# Side-chain preferences of an antibody Fv against a Flammeovirga DUF1292 protein

The binder covered a surface of strands and loops on a DUF1292 domain-containing protein from Flammeovirga, where aromatic and aliphatic side chains lay among acidic and other polar groups. All structures and binding changes were computed, and none was checked by measurement.

Target sequence: MKTFKGVSIIDTDGKKKEFIIGAPFLGDESREIEEVYVEDWHQYPLVIVKTSLGEQHFADVAFEMLYEE

Starting Fv: VH: QVQLQQSGAELARPGASVKLSCKASGYDFEFNIMQWLKQRPGQGLEWIGAILPSNGVTKFTQKFKDKATLTADKSSTTAYMQLSSLASEDSAVYYCARPYTPRSPFAYWGQGTTLTVSS VL: QAVVTQESALTTSPGETVTLTCRSSTGAITEKDYANWVQEKPDHLFTGLIGGTSNRLPGVPARFSGSLIGDKAALIITGAQTEDEAIYFCALVGKDEDVFGGGTKLTVL

Binder residues are marked HC (heavy chain) or LC (light chain), and unmarked residues belong to the target. Numbering is sequential along each chain. Each step mutated the reference, the best design up to that point, and was compared with it.

## 1. HC L52T

HC L52, in CDR-H2, rested against target H57, F58 and A59. Variant HC L52T was predicted to be affinity-lowering and was dropped. No reliable pose emerged, but the shorter, more polar threonine may have covered this patch less well.

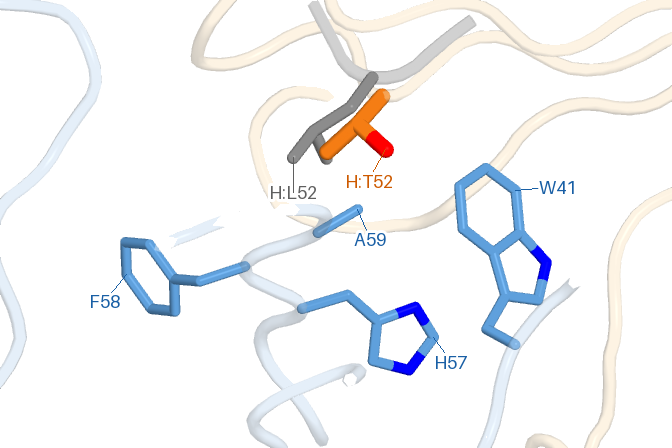
HC L52T near target W41, H57, F58 and A59, with the old side chain gray, the new one orange and target residues blue. Throughout, dashed lines are the polar contacts of just the one model drawn; some don't hold up in repeat predictions, and the text doesn't count them.

## 2. LC G94L

LC G94, in CDR-L3, only grazed target H42. The modelling pointed to LC G94L as a gain for binding, and it became the reference. The leucine's backbone hydrogen-bonded to H42, suggesting that replacing a flexible glycine helped set the loop's shape.

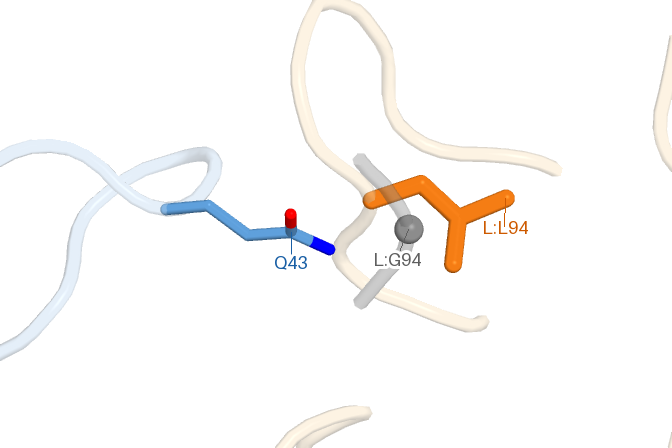
LC G94L with target Q43.

## 3. HC Y100R and HC R103I

In CDR-H3, HC Y100 brushed target E55, and HC R103 formed a salt bridge with E39. The double variant was expected to bind more weakly than the reference and was discarded. HC R100 remained marginal at E55, HC I103 made no stable contact, and HC N55 gained packing against T12. Losing the charge pair may have mattered, but neither mutation was tested alone.

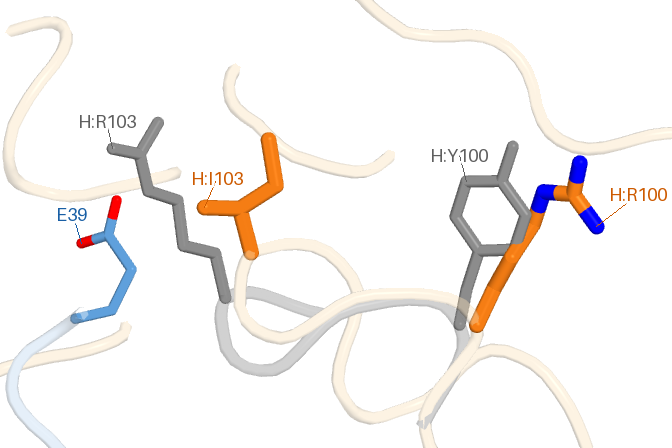
HC R103I and HC Y100R with target E39.

## 4. HC L52T

HC L52, which lay against target H57, F58 and A59, was mutated again, now alongside LC L94. HC L52T was expected to lower affinity sharply and was rejected. The complex again could not be modelled with confidence, consistent with this site favoring a larger nonpolar side chain.

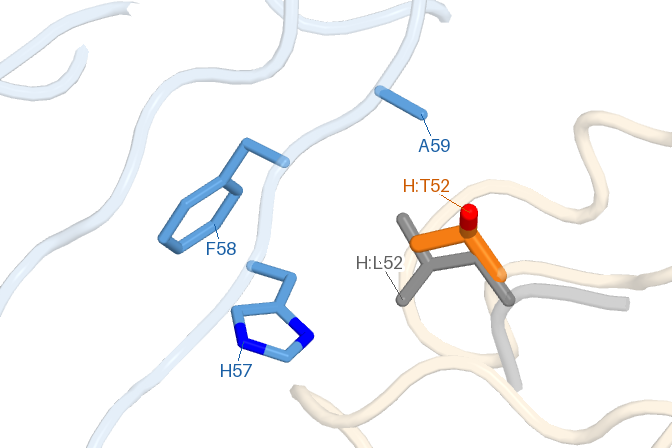
HC L52T with target H57, F58 and A59.

## 5. HC N32S

HC N32, in CDR-H1, hydrogen-bonded to the backbone of target E55. The HC N32S variant was predicted to bind less avidly, so the reference stood. Serine only skimmed H57, and neighboring HC F31 lost contact with L26. Serine was probably too short to reproduce the amide's bond.

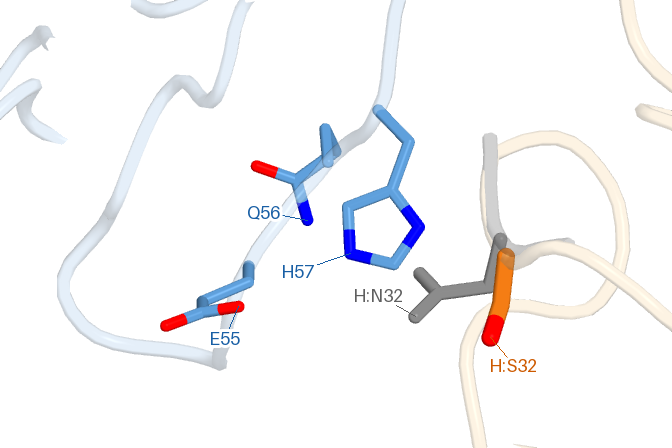
HC N32S with target E55, Q56 and H57.

## 6. HC F31Q

HC F31, in CDR-H1, nestled among target F25, L26, Q56 and F58, and its backbone hydrogen-bonded to that of H57. The computed effect of HC F31Q was much weaker binding, and it was not kept. No dependable pose was found, though a polar amide was plausibly a poor match for this largely hydrophobic site.

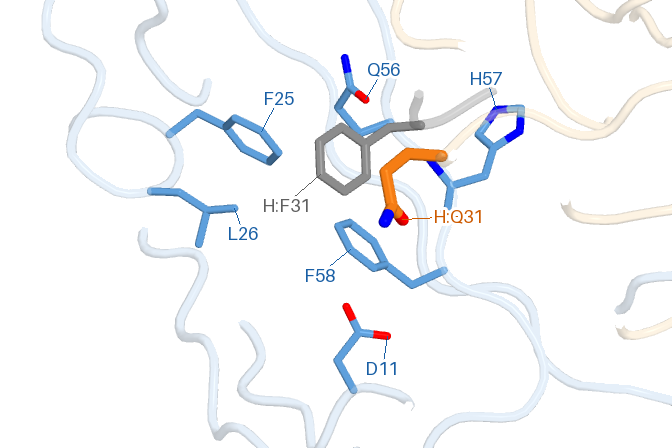
HC F31Q with target D11, F25, L26, Q56, H57 and F58.

## 7. HC F31T

Threonine next replaced the HC F31 ring that lay among target F25, L26, Q56 and F58. The variant was predicted to be strongly affinity-lowering and was set aside. Its pose was uncertain, but threonine presumably lacked the ring's reach and nonpolar area.

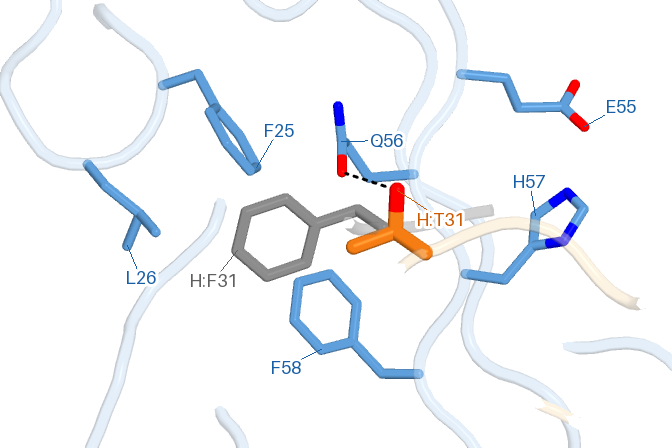
HC F31T with target F25, L26, E55, Q56, H57 and F58.

## 8. HC F31V

Valine offered a small, wholly nonpolar substitute for HC F31 at the same target site. The calculations indicated a large loss for binding, and phenylalanine stayed. Again no trustworthy pose resulted. Hydrophobicity alone appeared insufficient without the ring's size and shape.

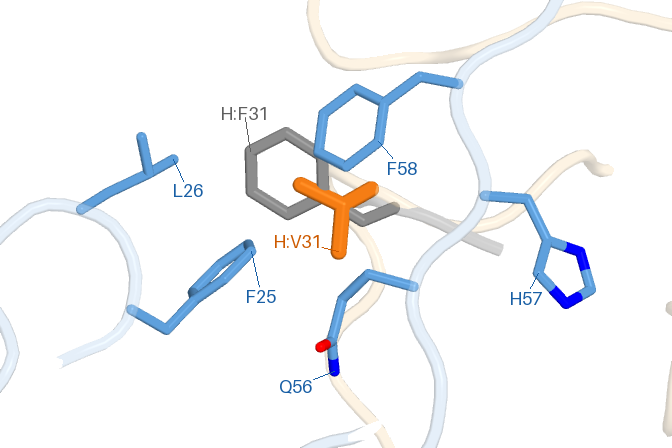
HC F31V with target F25, L26, Q56, H57 and F58.

## 9. LC E97R

LC E97, in CDR-L3, made only glancing contact with target H42. The LC E97R variant was expected to bind about as tightly as the reference and was not adopted. Arginine stayed just as peripheral, while HC T101 gained contact with E55 and LC K95 lost it with Q43. The side chain probably engaged too little for charge reversal to matter.

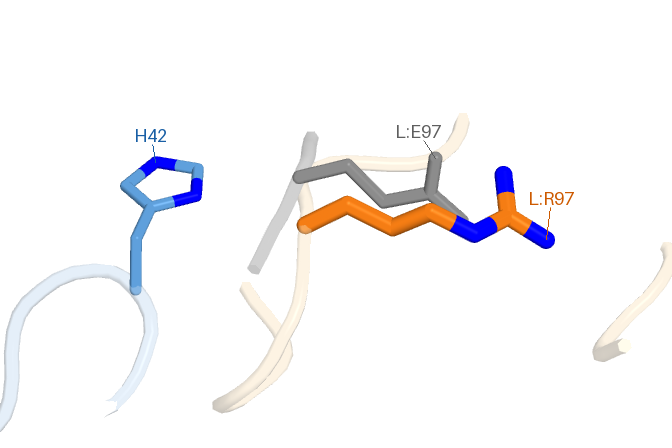
LC E97R with target H42, the old binder laid onto the new pose.

## 10. HC P102Y and LC K95R

HC P102, in CDR-H3, sat against target E39, L46 and I48, and LC K95, in CDR-L3, leaned on Q43. Together, HC P102Y and LC K95R were expected to raise affinity greatly, and both entered the reference.

The tyrosine contacted Y37, E39 and I48, and its backbone hydrogen-bonded to E55. The arginine added a hydrogen bond to its contact with Q43. HC I33 shifted its packing from L46 to H57, HC P99 met H57, and HC V57 reached A59. The salt bridge from HC R103 to E39 disappeared, so it was evidently dispensable here. Added aromatic surface and new hydrogen bonds could both have helped, but the mutations were not separated.

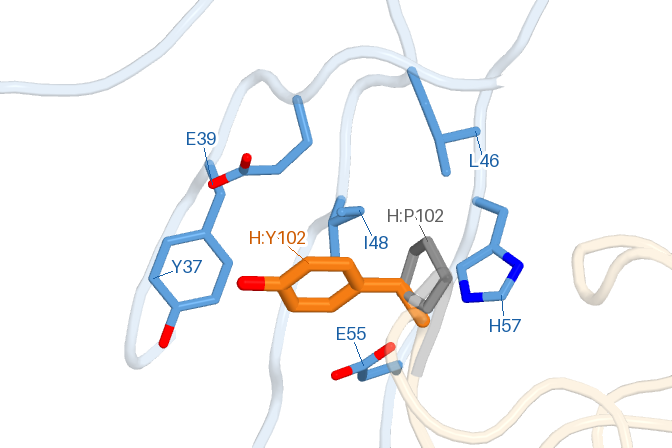
HC P102Y with target Y37, E39, L46, I48, E55 and H57.

## 11. HC F31G

Glycine removed the HC F31 side chain from its place among target F25, L26, Q56 and F58. The variant was predicted to bind less avidly and was dropped. The backbone bond to H57 survived, but the ring's contacts vanished, which probably explained the loss. HC P99 left H57, and HC I33 regained L46. The penalty was milder than for glutamine, threonine or valine, although those were tested on an earlier reference.

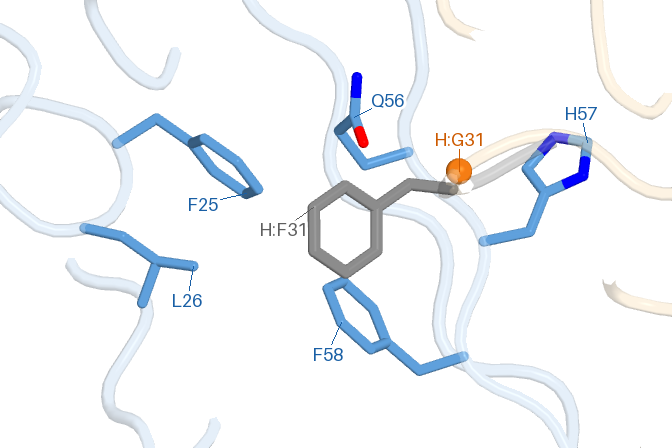
HC F31G with target F25, L26, Q56, H57 and F58.

## 12. HC I33R

HC I33, in CDR-H1, lay against target W41 and H57, with a backbone hydrogen bond to H57. The computed effect of HC I33R was far weaker binding, so it was rejected. Arginine still touched W41, but both it and HC P99 lost H57. A long, charged side chain probably fitted poorly between these rings.

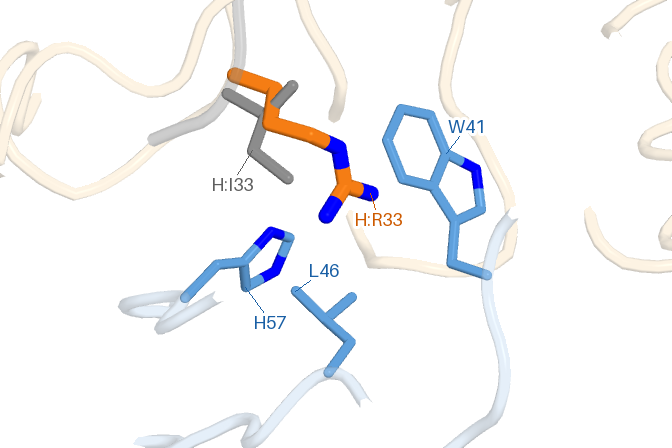
HC I33R with target W41, L46 and H57.

## 13. LC L94Q

LC L94 engaged target H42 through a backbone hydrogen bond. Variant LC L94Q was predicted to be affinity-preserving, and leucine was retained. Glutamine made the same bond, suggesting that backbone conformation mattered more here than side-chain polarity.

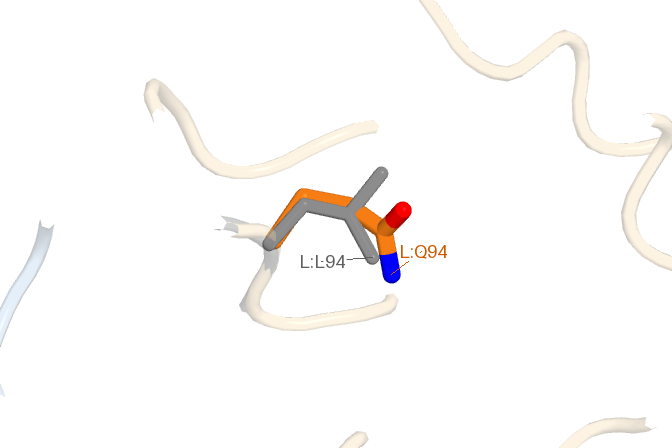
LC L94Q, with no target residue near enough to be drawn.

## 14. HC D28E and HC V57I

HC D28, in CDR-H1, formed a salt bridge with target R31 and a hydrogen bond with Q56. HC V57, in CDR-H2, contacted A59 and D60. The modelling pointed to the paired mutations as a loss for binding, and neither was kept. Glutamate held R31 but lost Q56, and isoleucine traded A59 for Y44. HC I33 regained L46, HC P99 left H57, and LC R95 lost its hydrogen bond to Q43. The lost bonds may have been responsible, but neither mutation could be singled out.

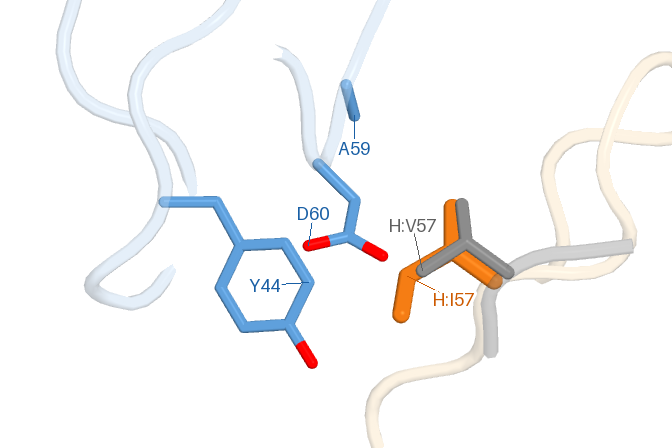
HC V57I with target Y44, A59 and D60.

## 15. HC V57F

HC V57, next to target A59 and D60, was then mutated alone. The HC V57F variant was expected to bind more tightly and became the reference. Phenylalanine preserved those contacts and extended to W41 and Y44. This added aromatic packing apparently outweighed the loss of a hydrogen bond from HC K59 to the H42 backbone.

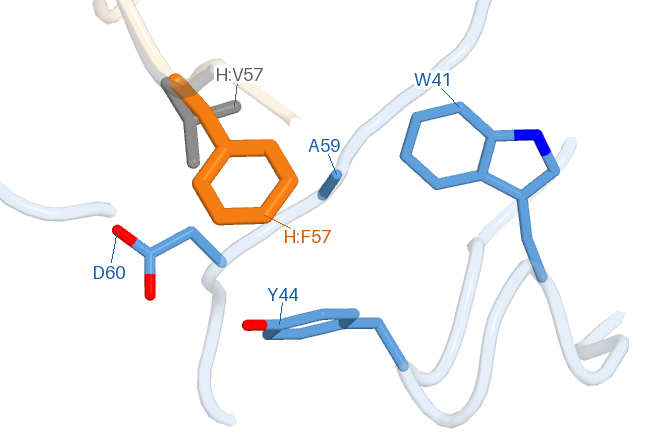
HC V57F with target W41, Y44, A59 and D60.

## 16. HC F31M and HC N55Y

HC F31 contacted target F25, L26, Q56 and F58, while HC N55, in CDR-H2, hydrogen-bonded to D11 and the A59 backbone. The combination was expected to lower affinity severely and was discarded. Methionine kept Q56, F58 and the backbone bond to H57, but missed F25 and L26. Tyrosine kept the A59 bond and touched T12, but lost D11. HC K59 also parted from Y44, and HC P99 from H57. Either mutation could have caused the decline.

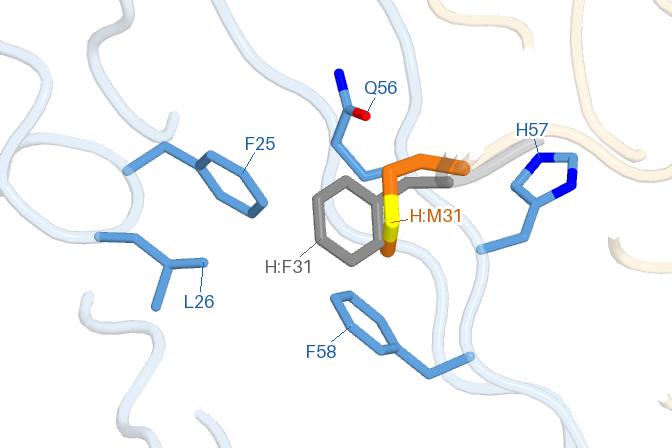
HC F31M with target F25, L26, Q56, H57 and F58.

## Final design and the target's preferences

The best design came from step 15 and carried HC V57F, HC P102Y, LC G94L and LC K95R. Its interface was modelled with confidence, and it was predicted to bind far better than the starting Fv.

Final Fv: VH: QVQLQQSGAELARPGASVKLSCKASGYDFEFNIMQWLKQRPGQGLEWIGAILPSNGFTKFTQKFKDKATLTADKSSTTAYMQLSSLASEDSAVYYCARPYTYRSPFAYWGQGTTLTVSS VL: QAVVTQESALTTSPGETVTLTCRSSTGAITEKDYANWVQEKPDHLFTGLIGGTSNRLPGVPARFSGSLIGDKAALIITGAQTEDEAIYFCALVLRDEDVFGGGTKLTVL

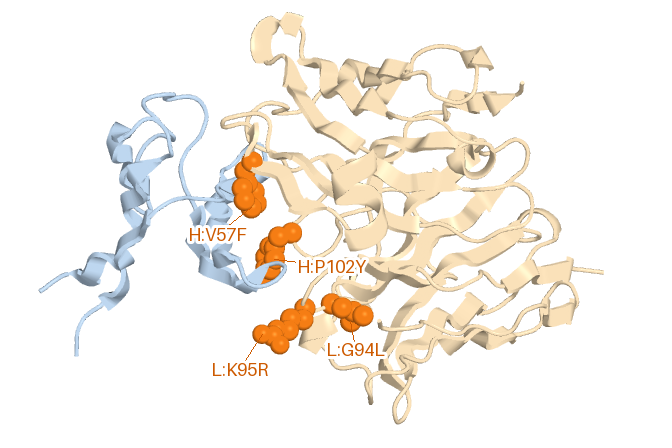
The final complex, with the target pale blue, the binder pale orange and side chains differing from the start as orange spheres.

The predictions favored large nonpolar side chains at the core: phenylalanine at HC 31 against target F25, L26 and F58, isoleucine at HC 33 against W41 and H57, leucine at HC 52 along H57 to A59, and phenylalanine at HC 57 against W41 and Y44. Tyrosine at HC 102, beside Y37 and I48, and arginine at LC 95, bonding to Q43, were supported as a pair.

Among polar contacts, the predictions favored HC N32 at the E55 backbone and, less conclusively, HC D28 at R31 and Q56 and HC N55 at D11. Leucine or glutamine at LC 94 supported the backbone bond to H42, and LC 97 tolerated either charge. The changes to avoid were smaller or polar residues at HC 31, threonine at HC 52, serine at HC 32 and arginine at HC 33.